# Antibody Fv substitutions against a HicA family toxin

The target was a type II toxin-antitoxin system HicA family toxin from a Bacillota bacterium.

Target sequence: MGEANRRDVESALHKKGFRRSNGSHRKFVFYTRGGKKTSVWTEISHGSSHRDLSEFILHKMADQCRLSYAQFRRLIECPMSREEYEGLLVQNGDVRE

Starting Fv, with heavy (HC) and light (LC) chains each numbered sequentially: VH: EVQLVESGGGLVQPGGSLRLSCVASGFSITSFFMNWVRQAPGKGLEWLSYISPRHGSTYYADSVKGRFTISRDNAKNSMYLQMNSLRAEDTAVYYCVREAKRFQDKITEENGESWGQGTLVTVSS VL: DIVMTQSPLSLPVTPGEPASISCRSSQSVYLLNRNLFDWYLQKPGQSPQLLIYLASNRDSGVPDRFSGSGSGTDFTLKISRVEAEDVGVYYCMQFVSGITFGQGTRLEIK

Co-folded model of the target and the binder:
Amino acid sequence: MGEANRRDVESALHKKGFRRSNGSHRKFVFYTRGGKKTSVWTEISHGSSHRDLSEFILHKMADQCRLSYAQFRRLIECPMSREEYEGLLVQNGDVRE
Amino acid sequence: EVQLVESGGGLVQPGGSLRLSCVASGFSITSFFMNWVRQAPGKGLEWLSYISPRHGSTYYADSVKGRFTISRDNAKNSMYLQMNSLRAEDTAVYYCVREAKRFQDKITEENGESWGQGTLVTVSS
Amino acid sequence: DIVMTQSPLSLPVTPGEPASISCRSSQSVYLLNRNLFDWYLQKPGQSPQLLIYLASNRDSGVPDRFSGSGSGTDFTLKISRVEAEDVGVYYCMQFVSGITFGQGTRLEIK
């Protein structure tokens, strides 16, 4: 099944260190475990007409999160921890410690 | 200067195979979603597939899933479309497309959309 | 699939006069706090080019006589004063679930 429930994706991202941006209605920005705001972000809609995010959109969100689609599924479906995710971002140079 | 040049089109029999190439210059194909779109003669546009930046995740339209495979060679800055089990309805001009980064605050020439000139595929017995 | 329906399919215009093209989607294209909807122009003998992105934003180099409006399921492209260079086929496009294009509106000088 290539779709994912929008609210479940939002909840998972929040648990993994993403916080809603003060200056944006729908941007979730990743914060390191030390509280540092990063340049890594994704958008999540609260629109009423689409309850599920299509696989097409999930690929776009994965790219925003600096992940492959497979890694992104691991992030939102819980095998990948916040610590593992932050480690990947640091290792790949997307975030500095 | 951003350029996309398709090649590999031609005449092929139904059930045959063909491989299209797209050579990109002026940008890295690993920085953008790259797409294939086709247009049957005298008809509208049909999106077929994309490949994601850096990680290369792929996604296909139902009409071609299982028959077409998108891929790329990062060292050659090139993208490909392998087309198998071709049918008469696959006759079209095939375009390579660099997808604009629409979620940026502003679209510029650096992050904008670009289309190749297209390559004609004719499937006929 | 989301079906995109354009009207009219053929649009003859006199140079200097306004033109309007409508597009309706079978489902809302509003997602991620935006309308995931673009307009394209394909001039004779050329590849398609992005014209308006996210319903209302002109792409780089697009003249201000072009404007897009609408939300959800109903969208309009307007050309305030048609010029000869505007001849071609106009396509609407959604990217909420896959990508689908409208059937096209052929704009011609009469």

All structures and effects on binding were computational predictions, not measurements.

## HC Y59W

With HC Y59W, predicted binding stayed put relative to the starting design. In CDR-H2, Tyr59 had rested against target Glu55, Phe56 and His59, whereas tryptophan kept only Glu55. The larger ring bought no extra coverage of this helix, and the starting design remained the incumbent.

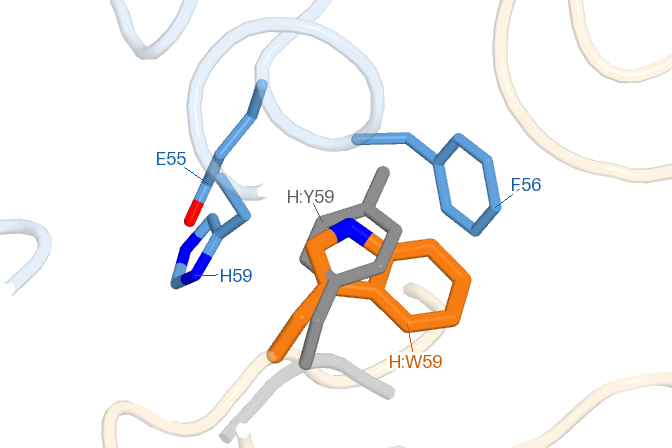
HC Y59W beside target Glu55, Phe56 and His59, with the old side chain gray, the new one orange and target residues blue. Here and below, any dashes link polar atoms that lie close in one sampled model; only those that persist from model to model count as bonds in the text.

## HC S57D

The change HC S57D was predicted to stabilize binding. Like serine, the CDR-H2 aspartate touched target Tyr69 and hydrogen-bonded to its backbone, but it also reached target Ser68. A carboxylate is a good acceptor for backbone amides, which may explain the gain. This variant became the incumbent.

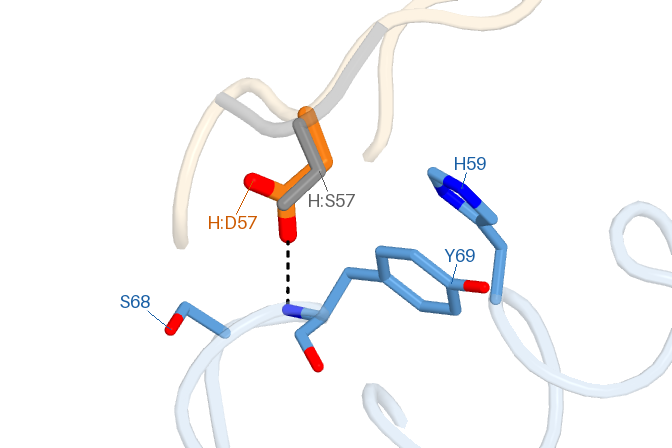
HC S57D with target His59, Ser68 and Tyr69.

## LC L32F

The LC L32F variant was expected to bind more strongly than the incumbent. In CDR-L1, Leu32 had contacted target Glu43 and Ile44, with a backbone hydrogen bond to Ser45. Phenylalanine lay against these residues and extended to target Ile57 and Met61, probably filling a hydrophobic recess more completely. The substitution was carried forward.

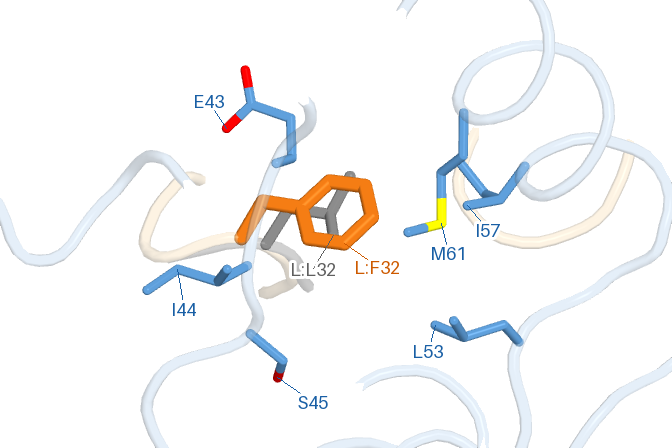
LC L32F among target Glu43, Ile44, Ser45, Leu53, Ile57 and Met61.

## HC A100K

Under HC A100K, computed affinity did not move appreciably. Neither residue at this CDR-H3 position engaged the target consistently. The salt bridge between LC Arg34 and target Glu43 disappeared without evident cost, and the incumbent was retained.

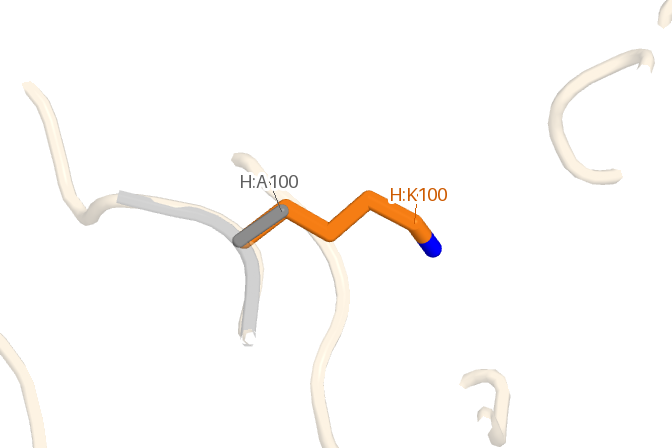
HC A100K, with no target residue close enough to draw.

## HC F33W

All told, the HC F33W variant was predicted to bind no differently. In CDR-H1, tryptophan preserved the contacts of phenylalanine with target Lys60 and Asp63 and added His59, while HC Asp105 lost a salt bridge to target Lys27. The larger ring fitted but was not adopted at this step.

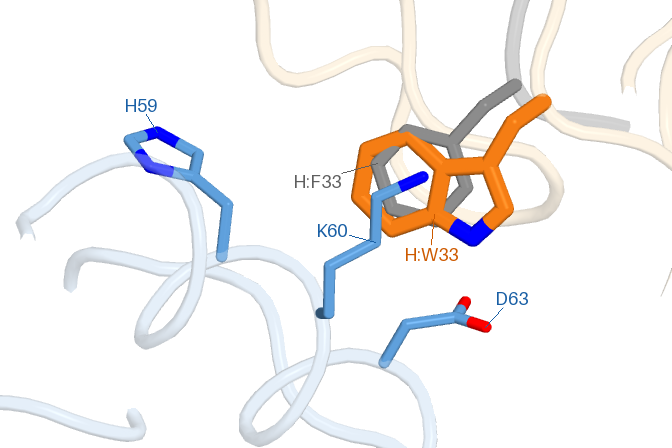
HC F33W against target His59, Lys60 and Asp63.

## HC F33Y with LC R34M/L36M/F95W

With HC F33Y and LC R34M/L36M/F95W, predicted binding went down. HC Tyr33 added a hydrogen bond to the target His59 backbone, LC Met36 settled against target Ile57, and LC Trp95 stayed on target Phe56. However, LC Met34 gave up the salt bridge to target Glu43, and HC Tyr50 lost its hydrogen bond to the Phe56 backbone. No single cause could be assigned, and the set was discarded.

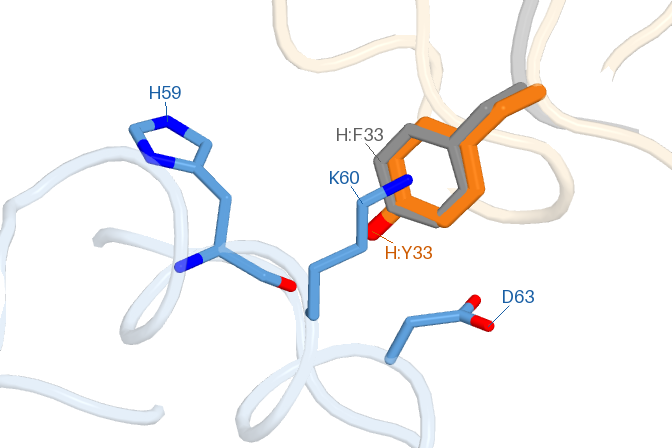
HC F33Y with target His59, Lys60 and Asp63.

## HC R54Q/F103L with LC Y30F/N33Y

The combination of HC R54Q/F103L and LC Y30F/N33Y was computed to be neutral for binding. HC Gln54 forfeited the salt bridge to target Asp94, while HC Leu103 still touched target Glu43. LC Phe30 formed backbone hydrogen bonds with target Ser49 and His50, and LC Tyr33 spread over target Arg26, Ile44 and His46. Gains and losses may have cancelled, and the incumbent stood.

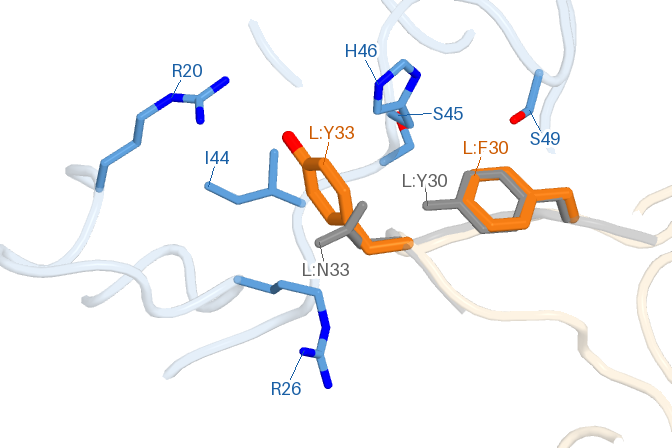
LC N33Y and Y30F near target Arg20, Arg26, Ile44, Ser45, His46 and Ser49.

## HC S28T

The HC S28T variant appeared in the prediction to bind about as strongly as the incumbent. Neither serine nor threonine made lasting target contact from this CDR-H1 site, so the added methyl group presumably had nothing to bury against. It was not kept.

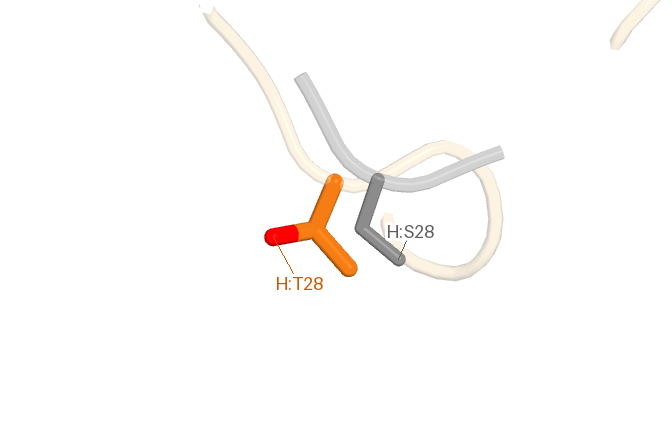
HC S28T, with no target residue within drawing range.

## LC F95L

Under LC F95L, modelled affinity held level. Leucine in CDR-L3 leaned on target Phe56 as phenylalanine had, suggesting that this contact did not require an aromatic ring. The incumbent was unchanged.

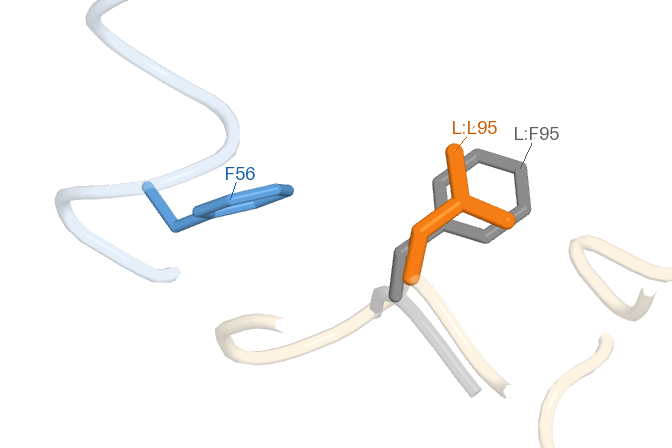
LC F95L next to target Phe56.

## LC Y30L

Overall, the LC Y30L variant was expected to bind much like the incumbent, which was retained. In CDR-L1, Tyr30 had only grazed target Ser49 and His50, and leucine brushed the same loop just as lightly.

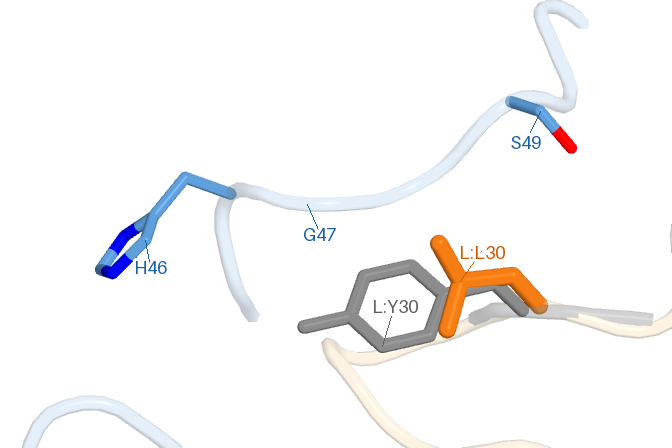
LC Y30L near target His46, Gly47 and Ser49.

## LC Y30F

With LC Y30F alone, predicted binding stayed where it was. The hydroxyl was evidently dispensable, and a new hydrogen bond from the Phe30 backbone to target Ser49 brought no clear benefit. The variant was set aside.

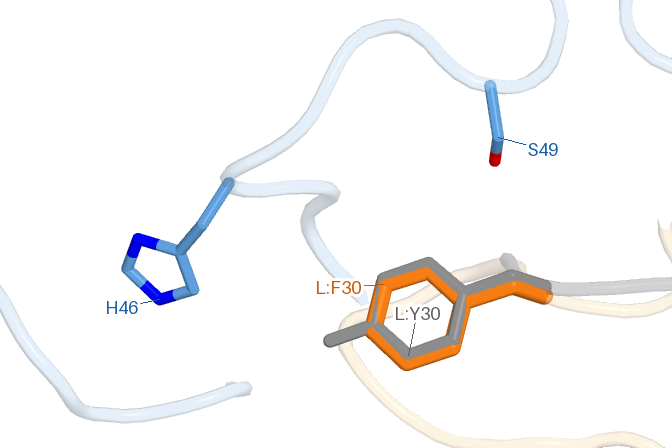
LC Y30F near target His46 and Ser49.

## LC Y30A

The change LC Y30A was predicted to be neutral and left the incumbent in place. Even alanine retained the glancing contact with target Ser49 and His50. Together with leucine and phenylalanine, it implied that this side chain contributed little.

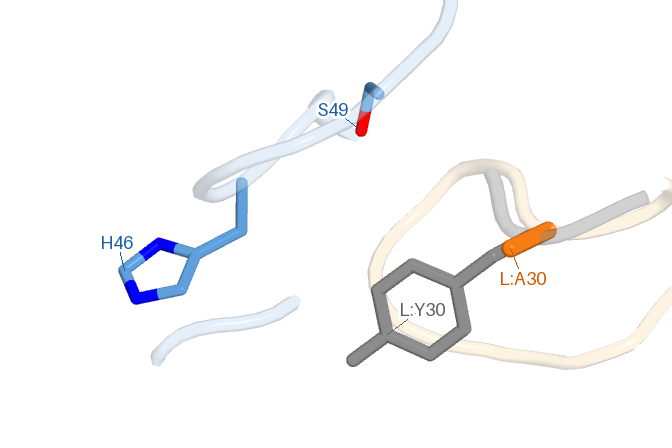
LC Y30A beside target His46 and Ser49.

## HC Y50F/P53S/Y59W with LC S28G

The variant carrying HC Y50F/P53S/Y59W and LC S28G was expected to bind about as strongly as the incumbent. HC Phe50 stayed against target Phe56 and His59 but lacked the hydroxyl that had bonded to the Phe56 backbone, and HC Trp59 again touched only target Glu55. HC Ser53 replaced proline's packing on target Asp63 with a hydrogen bond, while LC Gly28 preserved the backbone bond to target His50. These exchanges may have balanced, and none was kept.

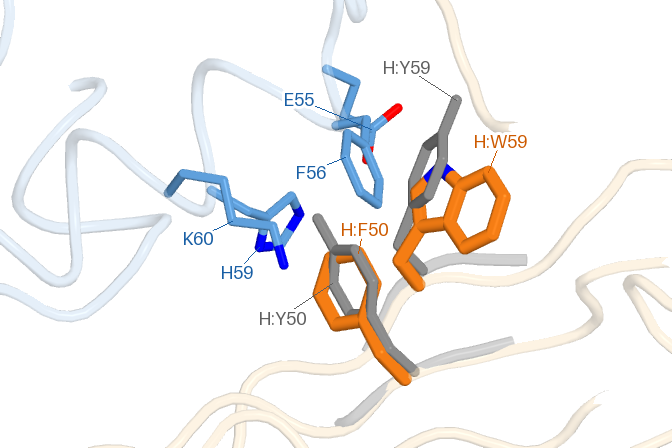
HC Y50F and Y59W with target Glu55, Phe56, His59 and Lys60.

## HC F33I/D57Y with LC L31R/I99V

Under HC F33I/D57Y and LC L31R/I99V, computed affinity fell sharply. The complex could not be modelled reliably, so the new contacts were unknown. In the incumbent, HC Phe33 had covered target Lys60 and Asp63, HC Asp57 had bonded to target Tyr69, and LC Ile99 had touched target Phe56. LC Leu31 had nestled against target His50, Leu53 and Ile57, a largely nonpolar site likely to disfavor arginine. Any of the substitutions could have contributed, and all were dropped.

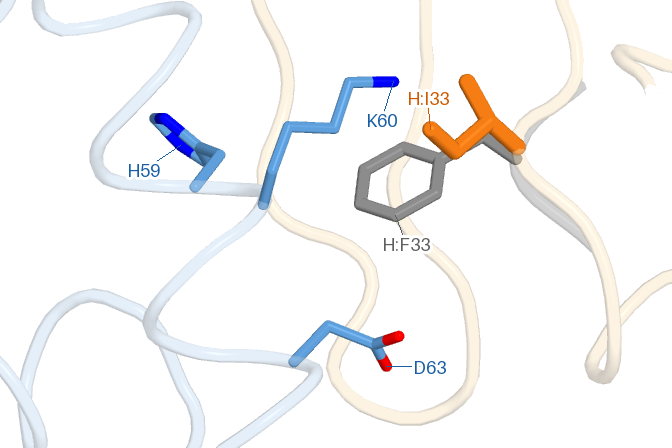
HC F33I laid onto the earlier design's pose, with target His59, Lys60 and Asp63.

## HC F33W/A100K with LC F95L/G98A

Taken together, HC F33W/A100K and LC F95L/G98A were predicted to strengthen binding. HC Trp33 again added target His59, and HC Lys100 made no persistent contact. LC Leu95 remained on target Phe56, which LC Ala98, like glycine, only skimmed. In CDR-H3, Phe103 left target Glu43 for Ile57 and gained a backbone hydrogen bond to Gln64, possibly seating the loop better. LC G98A had not been tested alone and the others had been individually neutral, so its effect could not be separated from cooperation among them. This variant became the incumbent.

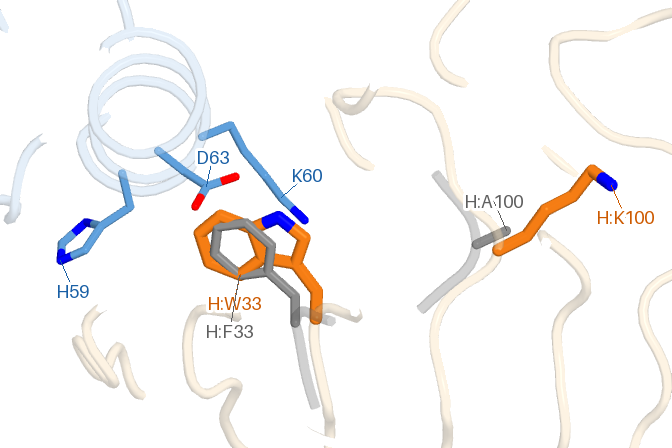
HC F33W and A100K, with target His59, Lys60 and Asp63.

## HC E99R

With HC E99R, predicted binding dropped steeply. Glu99 in CDR-H3 had formed a salt bridge with target Lys60, whereas arginine found no stable partner. HC Tyr50 also lost contact with Lys60, and HC Trp47 with target Phe56. Replacing an attractive charge with a repulsive one probably unsettled this region, and glutamate was retained.

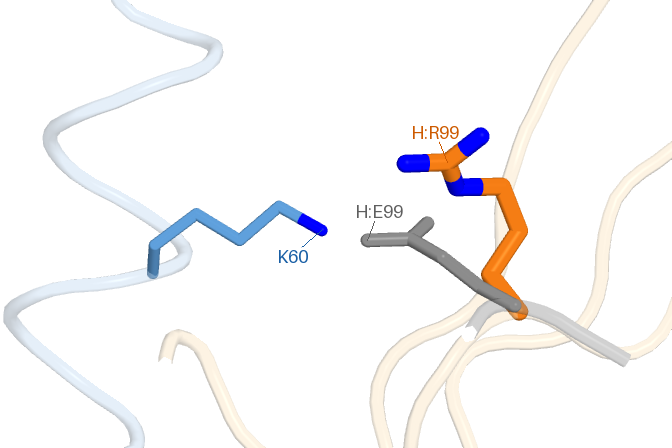
HC E99R facing target Lys60.

## HC W33F/R54Q/Y59F with LC Y30F

The combination of HC W33F/R54Q/Y59F and LC Y30F was computed to destabilize binding. HC Phe33 relinquished target His59, HC Gln54 lost the salt bridge to target Asp94, and LC Phe30 lacked the incumbent's backbone bond to target His50. HC Phe59 kept tyrosine's contacts. HC R54Q and LC Y30F had been tolerated in an earlier background, which made the reversal at HC 33 a plausible but unproven cause. The incumbent stood.

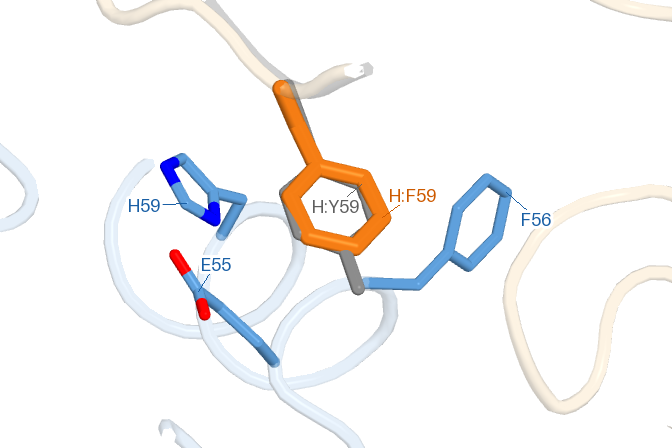
HC Y59F with target Glu55, Phe56 and His59.

## Final design

The best design carried HC F33W/S57D/A100K and LC L32F/F95L/G98A. It had a confidently modelled interface and was predicted to bind far better than the starting Fv.

Final sequence: VH: EVQLVESGGGLVQPGGSLRLSCVASGFSITSFWMNWVRQAPGKGLEWLSYISPRHGDTYYADSVKGRFTISRDNAKNSMYLQMNSLRAEDTAVYYCVREKKRFQDKITEENGESWGQGTLVTVSS VL: DIVMTQSPLSLPVTPGEPASISCRSSQSVYLFNRNLFDWYLQKPGQSPQLLIYLASNRDSGVPDRFSGSGSGTDFTLKISRVEAEDVGVYYCMQLVSAITFGQGTRLEIK

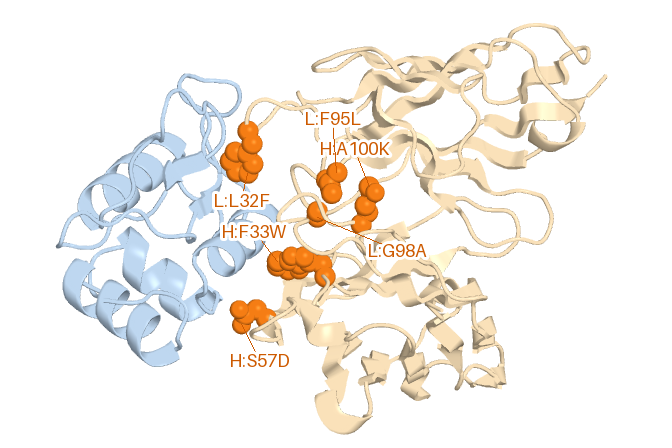
The final complex, with the target pale blue, the binder pale orange and side chains that differ from the start as orange spheres.

## What the predictions favored

The predictions favored an acidic residue at HC 99 opposite target Lys60, aspartate at HC 57 against the target Tyr69 backbone, and phenylalanine at LC 32 reaching target Ile57 and Met61. Single substitutions supported each of these preferences.

The modelled interface also relied on hydrophobic cover of the helix bearing target Phe56. HC Trp47, Tyr50 and Tyr59 and LC Leu95 and Ile99 surrounded that residue, while LC Leu31 and HC Phe103 met target Ile57. HC 33 accommodated a large aromatic ring over target His59, Lys60 and Asp63, although tryptophan accompanied a gain only in combination. The side chains at HC 28 and LC 30 mattered little among those tried.

The clearest thing to avoid was a positive charge at HC 99. Combined changes to the side chains at HC 33, HC 57, LC 31 and LC 99 were also strongly disfavored. Added bulk or extra hydrogen bonds did not by themselves ensure stronger predicted binding.